# Mutating a minibinder against a salmonid C-type lectin

The starting design was a 72-residue minibinder that set two helices and the loop between them against C-type lectin domain family 4 member E-like, from Salmoninae. All structures and outcomes here were computed, and none was tested by experiment.

Target sequence (possibly one domain of the protein): RDQLQTRYNTLTKERDQLQKETERLKQSLVEKVCPQGWKKLGNSCYYVSTESKSWEESRQDCRNRGADLVVINSQEQQTLVNWLCGVKKYVWIGLTDSVSEGTWKWVDDTPLTTQYWNSGQPNGEGAENCVYFYSRSSDTGAWWDYDCYYEYRWICEK

Starting binder: MTEEELKKKFYKAYFKVMKEHGLDPEAPSEKEKKEARKLAEKLLEILKKGKVSDKEIEAIMEREIERLVKSL

Predicted complex (target, then binder):
């Protein structure tokens, strides 16, 4: 190969390295907007816990961090949460019917519109008043209801 | 003891025993979830009848959790 091709290849590698560094710097600026250990996705910051707690204890942890349990109102958010969790992970989300049985409400009082229940869910009949998300690689995950006192990891959003 | 306190104690103990037997309570199968809920409901019925002390319920809980997890 001639000297011109070698120089071209070198310049291409240098450009690619500079492009990667630029992306890392952009990501660093985005990370300065969200607290350390949180991921910025869209206009929100997300925290995925490493511990497992009851739904209410999980909610309280989010509230202590200036956030609340994640709310999912769109396919885009469903997809983002599925990606954020990793594969085959269980997390509490901010949906409950504890206040009025059979009436599912988000922790921020937004209406339940778009729904991502797994087939046959919810099925708890008053004993399972909280909602967890199960992440999957084959689709964008799904929701189940379960006993609020069971311990799952959780996701906070602010 | 209240029903809330019983459920909290139950799931904390269940989590511990599952881990001790090499099971992952953070990624439970549908069978594991169903059986845990059934046992919790059984213990709540015992509590509601008011015929046993808190110590007796805790002893039953510990024994029954161990038995359940060994059968999984």
């Amino acid at each position: 190969r001639d000297q011109l091709q070698t120089r071209y290849n070198t310049l291409t590698k240098e450009r690619d390295q500079l492009q990667k560094e630029t992306e890392r710097l952009k990501q660093s600026l985005v990370e300065k907007v969200c607290p350390q250990g949180w991921k910025k996705l869209g206009n929100s910051c997300y925290y995925v816990s490493t511990e497992s707690k009851s739904w209410e204890e999980s909610r309280q942890d989010c509230r202590n961090r200036g956030a609340d349990l994640v709310v999912i109102n769109s396919q885009e958010q469903q997809t983002l949460v599925n990606w954020l969790c990793g594969v085959k992970k269980y997390v509490w989300i901010g949906l409950t019917d504890s206040v009025s049985e059979g009436t599912w409400k988000w922790v921020d009082d937004t209406p339940l519109t778009t729904q991502y229940w797994n087939s046959g869910q919810p099925n708890g009949e008053g004993a399972e008043n909280c909602v967890y998300f199960y992440s999957r690689s084959s689709d964008t995950g799904a929701w189940w209801d379960y006993d609020c006192y069971y311990e799952y990891r959780w996701i906070c959003e602010k | 003891m209240t029903e809330e306190e019983l459920k909290k104690k139950f799931y904390k103990a269940y989590f511990k025993v599952m881990k001790e037997h090499g099971l992952d309570p953070e990624a439970p199968s549908e069978k594991e979830k169903k059986e845990a809920r059934k046992l919790a409901e059984k213990l709540l019925e015992i509590l509601k009848k008011g015929k046993v002390s808190d110590k007796e319920i805790e002893a039953i809980m510990e024994r029954e959790i161990e038995r359940l997890v060994k059968s999984l």

The binder's first helix lay along target residues D147, Y149, Y150 and E151, with binder Y11 hydrogen bonding to D147 and binder K12 forming a salt bridge with E151. The loop met target S52, Y90, Y150 and Y152. From the second helix, binder E30 reached target W144, binder K33 reached target Y132 and Y146, and binder R37 paired with target E128.

All mutations were in the binder. Each variant was built on, and compared with, the parent sequence, meaning the best design up to that point.

## 1. Y11F+K33L

The predicted effect of Y11F+K33L was much weaker binding. Phenylalanine lacks the hydroxyl with which Y11 could hydrogen bond to target D147, and leucine cannot replace the hydrogen bond from K33 to target Y132. The variant had no reliable placement on the target, so its contacts were unknown, and either mutation or both could have been responsible.

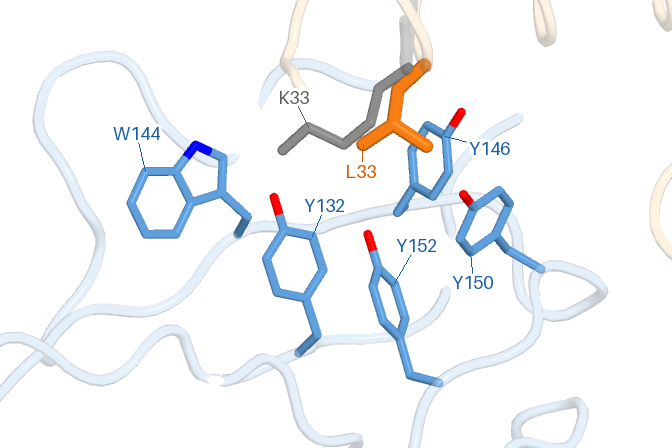
K33L with the variant laid onto the parent's pose, showing the old side chain in gray, the new one in orange and target Y132, W144, Y146, Y150 and Y152 in blue. The close-ups each come from a single predicted structure, whose polar contacts are dashed; the description keeps to bonds found in a majority of the models.

## 2. Y11I+E30A

After Y11I+E30A, the binder was predicted to hold the target far more loosely than the parent sequence did. Y11 had rested against target D147, Y149 and Y150, while E30 had hydrogen bonded to target W144. Neither replacement has a polar side chain, and isoleucine also gives up the flat aromatic ring. No trustworthy complex emerged to show which loss mattered.

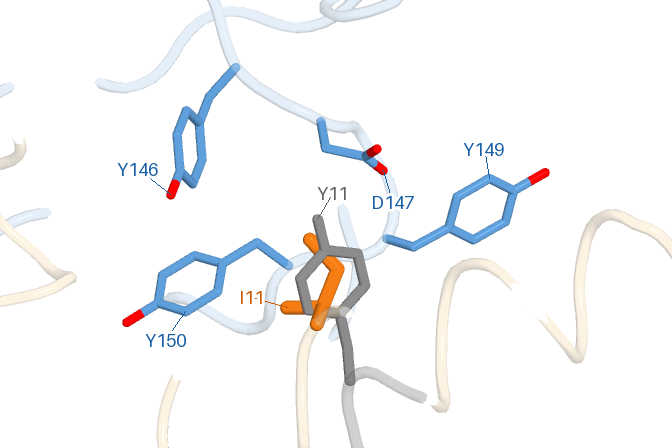
Y11I beside target Y146, D147, Y149 and Y150.

## 3. E4I+K33F

The E4I+K33F variant, set against the parent sequence, was modelled as a much weaker binder. E4, early in the first helix, had leaned on target Y149. Phenylalanine at position 33 might seem suited to target Y132 and Y146, but it has neither the charge nor the hydrogen-bonding tip of lysine. That may have contributed, although the variant's position was too uncertain to read contacts from.

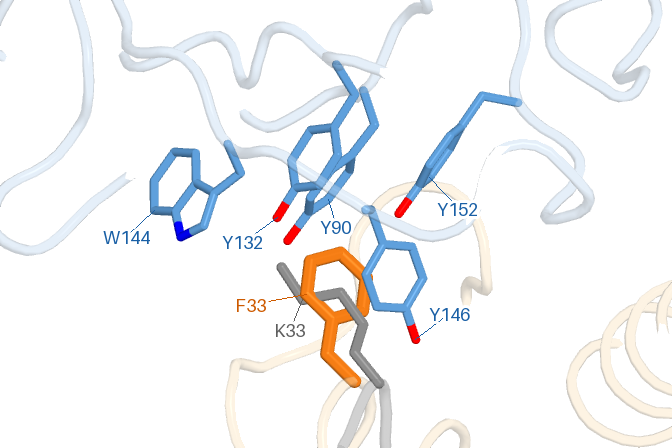
K33F among target Y90, Y132, W144, Y146 and Y152.

## 4. A27L+K33W

According to the model, A27L+K33W likely diminished binding sharply. Both mutations added bulk, one where the loop residue A27 touched target Y90 and the other where K33 lay against target Y132 and Y146. Crowding and the loss of lysine's amino group were both plausible causes, but no dependable binding arrangement was found.

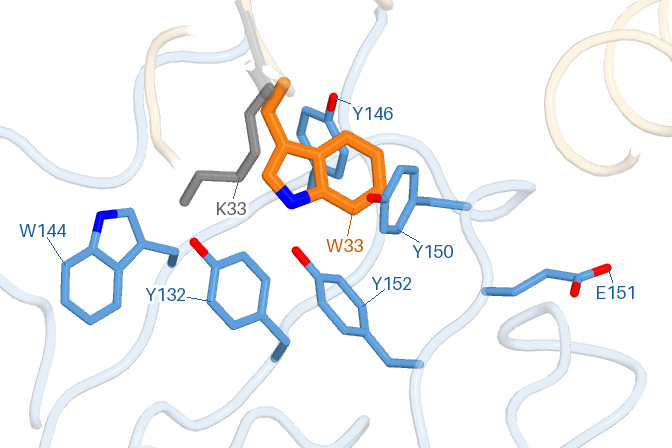
K33W, superimposed on the parent's pose, near target Y132, W144, Y146 and Y152.

## 5. K33E

The expected effect of K33E was far weaker binding. This mutation alone left the binder without a credible position on the target. Glutamate is shorter than lysine, carries the opposite charge and normally cannot donate a hydrogen bond. Aromatic ring faces tend to attract cations, so the site around target Y132 and Y146 probably suited a long, positive side chain better.

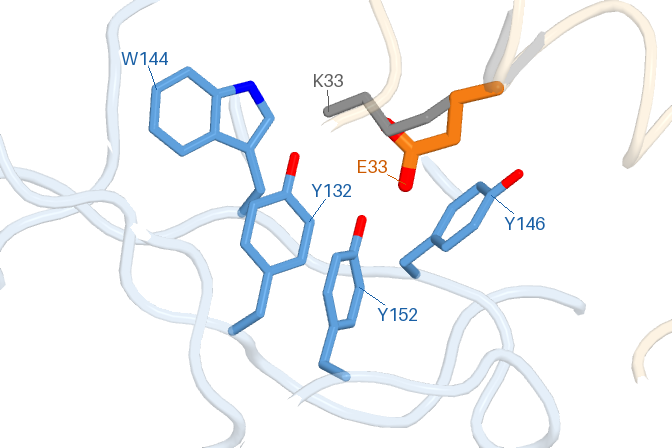
K33E, overlaid on the parent's pose, with target Y132, W144, Y146 and Y152.

## 6. E4D+F15I

After E4D+F15I, the binder was predicted to hold the target more tightly than the parent sequence did. The shorter D4 stayed against target Y149 and added a hydrogen bond to it. Further along the first helix, I15 kept the contacts F15 had made with target Y150 and E151 but no longer reached S52. Binder P28 also lost its hold on target Y90.

The new hydrogen bond or a better fit at position 15 may have outweighed those losses, but neither mutation was tested alone. This variant became the parent sequence.

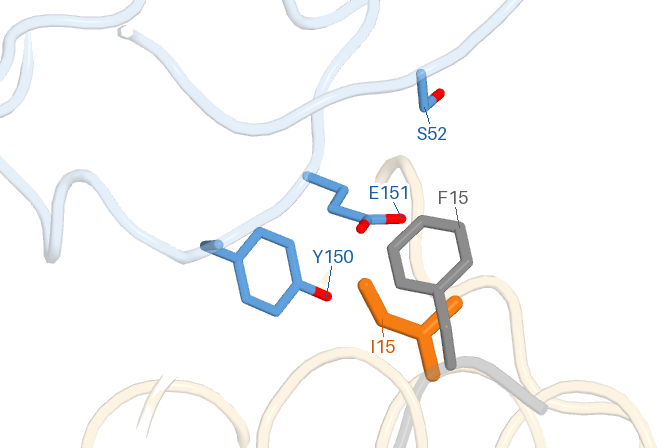
F15I beside target S52, Y150 and E151.

## 7. K8W+M18Y

Compared with the new parent sequence, K8W+M18Y was a much weaker binder in the prediction. Both positions lay in the first helix, where K8 had rested on target Y149 and M18 had only grazed target Y150. The larger, stiffer rings may not have fitted, though the modelled complex was too uncertain to confirm this.

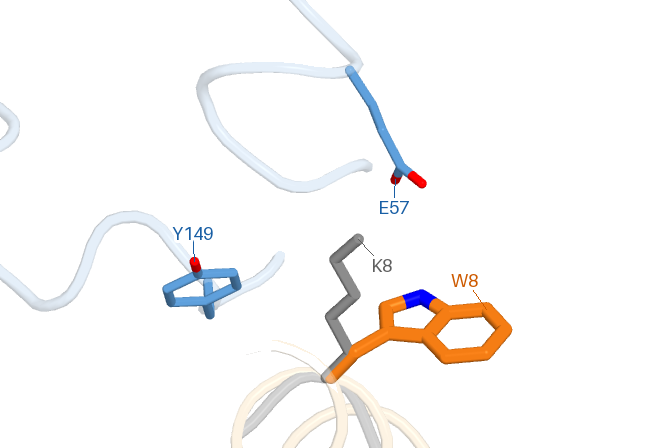
K8W, placed on the parent's pose, near target E57 and Y149.

## 8. K33L

The model indicated that K33L likely reduced binding greatly. K33 had hydrogen bonded to target Y132 through its side chain and to target Y146 through its backbone, and with leucine the binder could not be placed reliably. Earlier paired with Y11F, this mutation was now sufficient by itself, suggesting that a hydrophobic side chain could not do lysine's job.

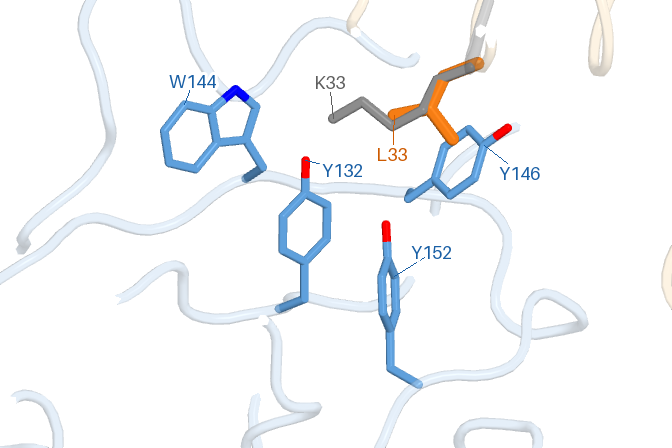
K33L, superimposed on the parent's pose, with target Y132, W144, Y146 and Y152.

## 9. D4R+Y14Q

The predicted effect of D4R+Y14Q was much stronger binding. R4 stayed against target Y149 without the hydrogen bond D4 had made, and Q14 only brushed target Y150, where Y14 had packed. These local changes did not explain the gain.

Elsewhere, binder K8 gained a salt bridge with target E57, binder E26 met target Y90, and binder E30 hydrogen bonded to target N123. Binder K7 stopped packing against target D147, while binder R37 left target E128. The binder may have settled into a better overall fit. Both mutations were carried into the parent sequence.

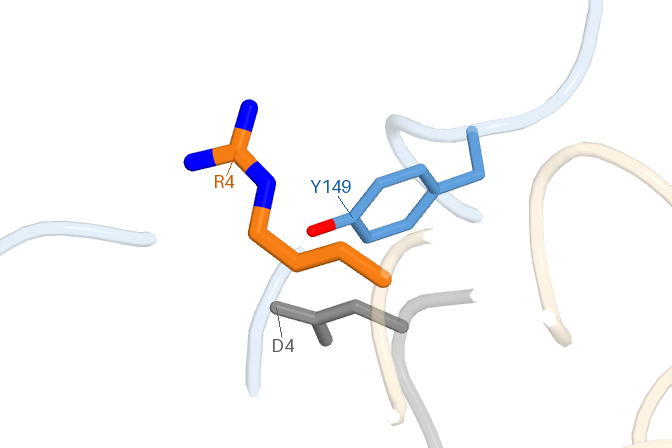
D4R beside target Y149.

## 10. Y11F+K12L

After Y11F+K12L, the modelled hold on the target was far looser than that of the parent sequence. F11 still lay against target D147, Y149 and Y150 but lost the hydrogen bond to D147 and the contact with Y146. L12 touched target E151 where K12 had made a salt bridge, and binder K33 lost its backbone hydrogen bond to target Y146.

New contacts from binder Q14 to target Y146 and Y150, and from binder P28 to Y150, did not compensate. Depriving the target's acidic groups of polar partners was a likely cost, though each mutation's share was unknown.

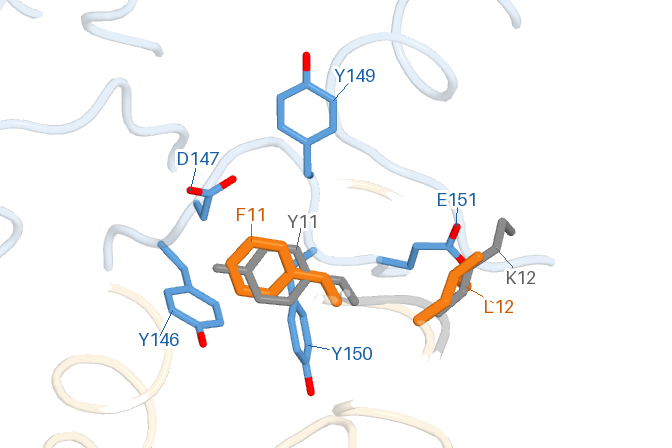
Y11F+K12L with target Y146, D147, Y149, Y150 and E151.

## 11. K8D+K33Q

Set against the parent sequence, K8D+K33Q was computed to be a far weaker binder. K8D put a negative charge where lysine had paired with target E57. K33Q shortened and neutralized a side chain that had hydrogen bonded to target Y132 and the backbone of target D145. Either could have hurt, and no convincing complex was obtained.

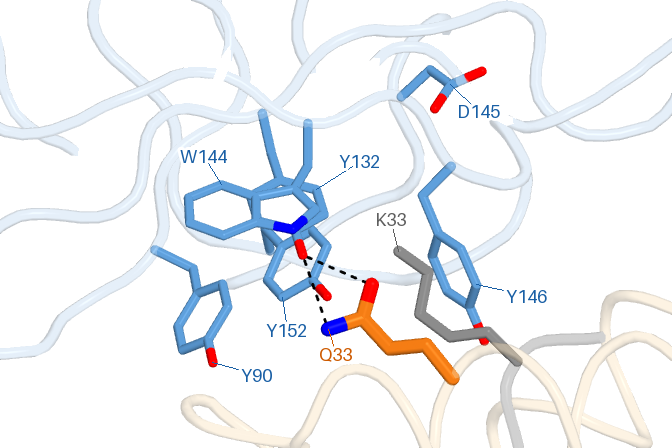
K33Q among target Y90, Y132, W144, D145, Y146 and Y152.

## 12. P28F+R37V

By the model's account, P28F+R37V likely weakened binding severely. P28 had only skimmed target Y150 and Y152, although proline may have helped shape the loop. R37 had formed a salt bridge with target D147 and hydrogen bonds to target N129 and the backbone of E125 and A127. Valine is too short and nonpolar to supply these, but the variant's own contacts could not be established.

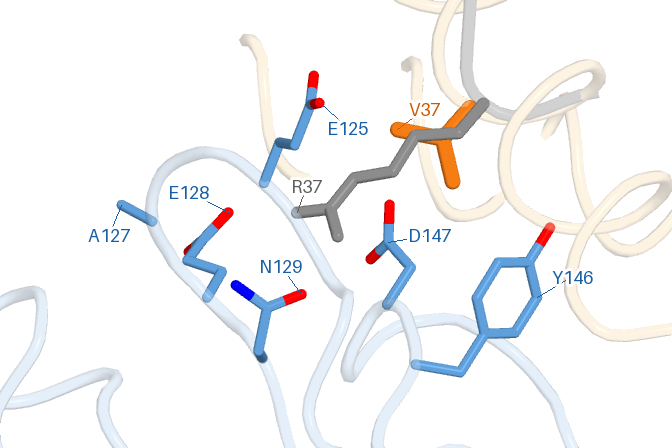
R37V, overlaid on the parent's pose, near target E125, A127, N129 and D147.

## 13. E41K

The expected effect of E41K was stronger binding. Position 41, in the second helix, made no consistent contact with the target before or after. Elsewhere, the backbone of binder E26 gained a hydrogen bond to target Y152, and binder K7 lost its salt bridge with target D147.

These contacts offered no clear explanation. One possibility was a longer-range attraction between the more positive binder and the acidic residues of the site. E41K joined the parent sequence.

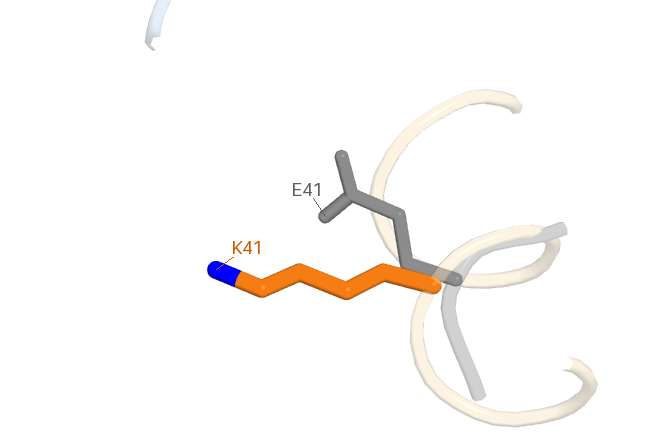
E41K, with no target residue close enough to be drawn.

## 14. R4E

After R4E, the binder was predicted to hold the target about as tightly as the parent sequence did. Glutamate, the original residue here, rested on target Y149 just as arginine had, so charge seemed to matter little at this position. This hinted that Y14Q had contributed to the gain in variant 9, although removing D4 could also have helped. The parent sequence kept R4.

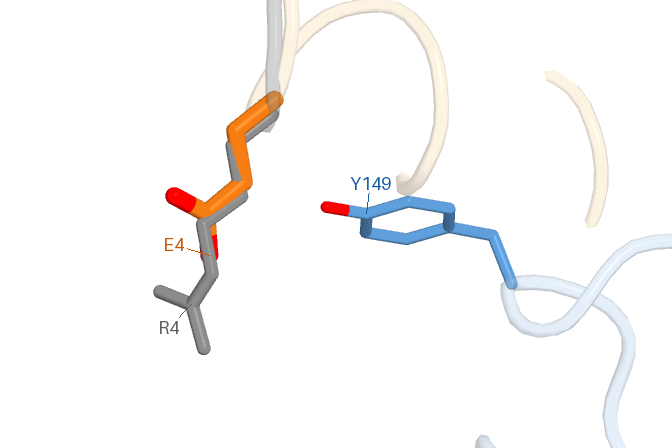
R4E beside target Y149.

## 15. K12E

The K12E variant was a weaker predicted binder than the parent sequence. The salt bridge with target E151 gave way to like charges lying close together. Binder K8 also came off target Y149, while binder K7 regained its salt bridge with target D147. Trading attraction for repulsion at E151 was the simplest explanation.

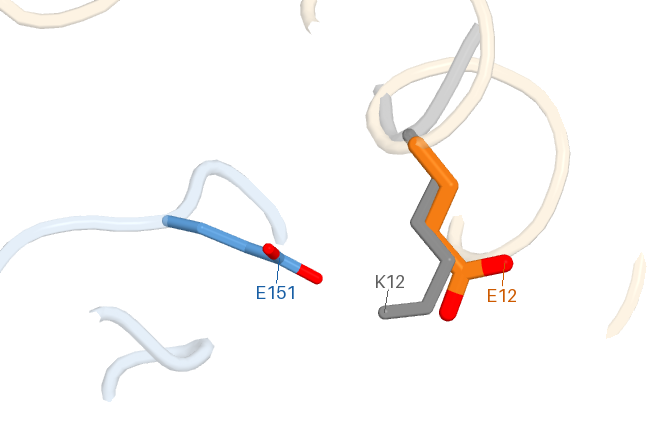
K12E beside target E151.

## 16. Y11R+K33L

From what the model showed, Y11R+K33L likely diminished binding greatly. Arginine could in principle pair with target D147, but it lacks the ring that Y11 had set against target Y149 and Y150. The binder's placement was unresolved. Because K33L had already been very costly alone, this variant said little about arginine at position 11.

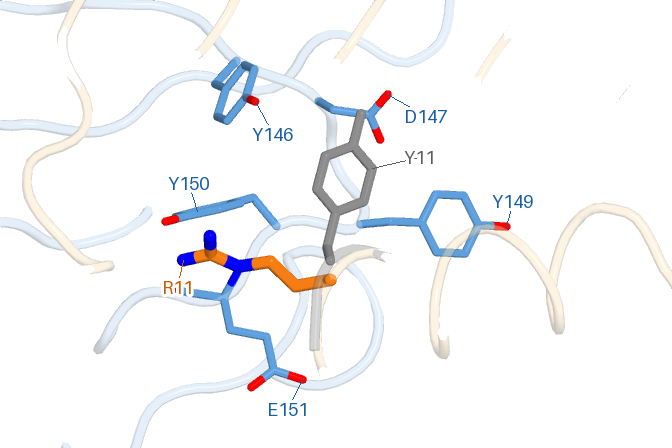
Y11R, placed on the parent's pose, with target Y146, D147, Y149, Y150 and E151.

## 17. K7W+I15L

The computed effect of K7W+I15L was much weaker binding. K7 had formed a salt bridge with target E128 and touched target Y149, while I15 had sat against target Y150 and E151. Tryptophan removed the charge and added bulk, whereas leucine only moved a branch point. K7W was the larger chemical change, but with no reliable complex and no separate test, the cause stayed open.

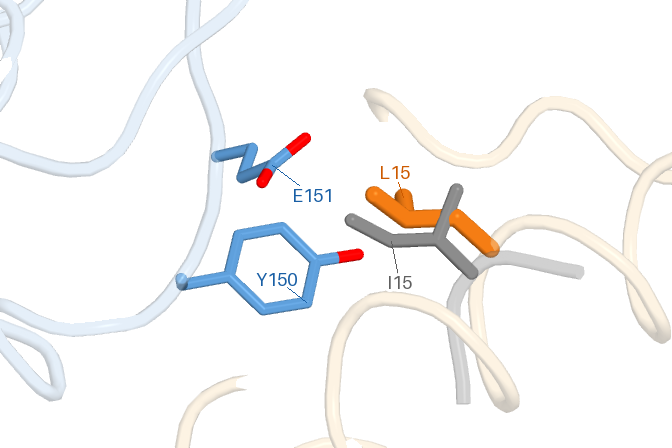
I15L beside target Y150 and E151.

## 18. R37G

After R37G, the binder was expected to hold the target far more loosely than the parent sequence did. Glycine made no lasting contact, giving up the salt bridge with target D147, the packing against Y146 and D147, and the hydrogen bonds to N129 and the backbone of E125 and A127. Binder K7 paired with D147 instead, and binder E26 lost its backbone hydrogen bond to target Y152.

Losing arginine's network probably accounted for the result, though glycine may also have destabilized the helix.

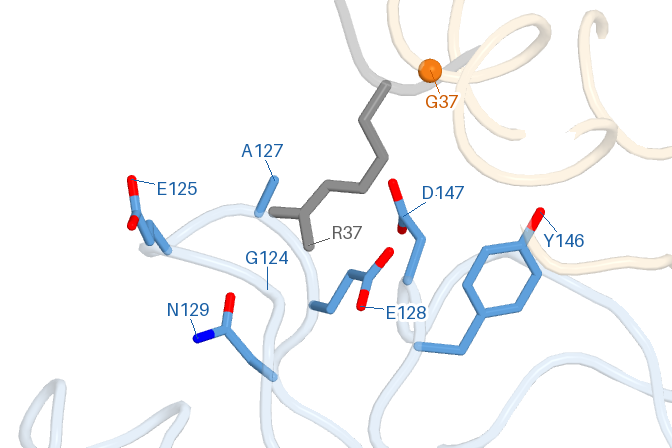
R37G near target G124, E125, A127, E128, N129, Y146 and D147.

## 19. K33M

Against the parent sequence, K33M was modelled as a much weaker binder. Methionine lay against target Y132 and Y146 and kept the backbone hydrogen bond to Y146, but the side-chain hydrogen bonds to target Y132 and the D145 backbone disappeared. Binder E26 lost its contact with target Y90 and its hydrogen bond to Y152, and binder E30 let go of target N123. Gains elsewhere, including a salt bridge from binder E26 to target R153, did not compensate.

Methionine resembles lysine in shape, so this pointed to the charged amino group as the important feature.

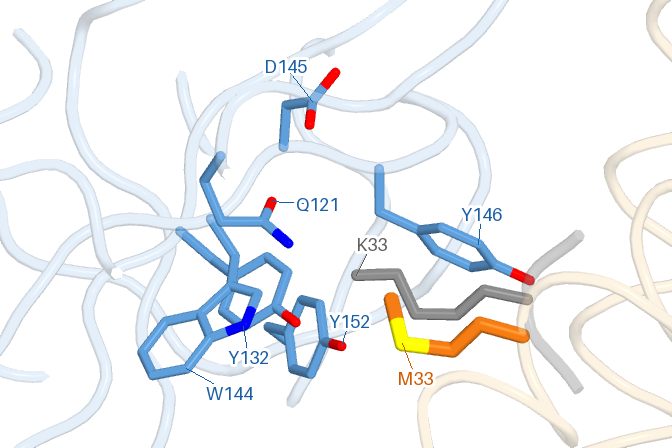
K33M among target Q121, Y132, W144, D145, Y146 and Y152.

## The final design

The best design was variant 13, which differed from the start by E4R+Y14Q+F15I+E41K. It was predicted to bind far more strongly than the starting design, and its interface was modelled with confidence.

Final binder: MTERELKKKFYKAQIKVMKEHGLDPEAPSEKEKKEARKLAKKLLEILKKGKVSDKEIEAIMEREIERLVKSL

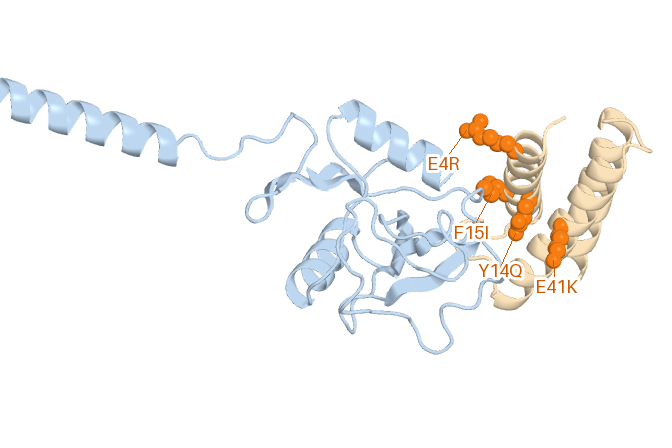
The whole final complex, with the target in pale blue, the binder in pale orange and the side chains that differ from the start as orange spheres.

## What this target wants from a binder

The predictions favored long, positive side chains that could hydrogen bond within this tyrosine-rich, acidic surface. The clearest cases were binder K33, reaching target Y132 and the D145 backbone, and binder R37, linking target D147, N129 and the backbone of E125 and A127. Glutamate, leucine or methionine at position 33, or glycine at 37, each sharply reduced predicted binding on its own.

On the first helix, the predictions favored lysine at position 12, opposite target E151. Tyrosine at 11 also appeared well suited, bonding to target D147 while lying against Y149 and Y150, although it was only ever replaced alongside another mutation. The same caution applied to binder K7 and K8, which paired with target E128 and E57.

The predicted gains came from around these anchors, in variants carrying the smaller Q14 and I15 and the positive K41, while position 4 accepted arginine or glutamate about equally. The predictions argued against stripping charged or hydrogen-bonding groups from the anchors and against placing an acid beside target E151. They also gave no support to adding aromatic bulk simply because the target surface was aromatic.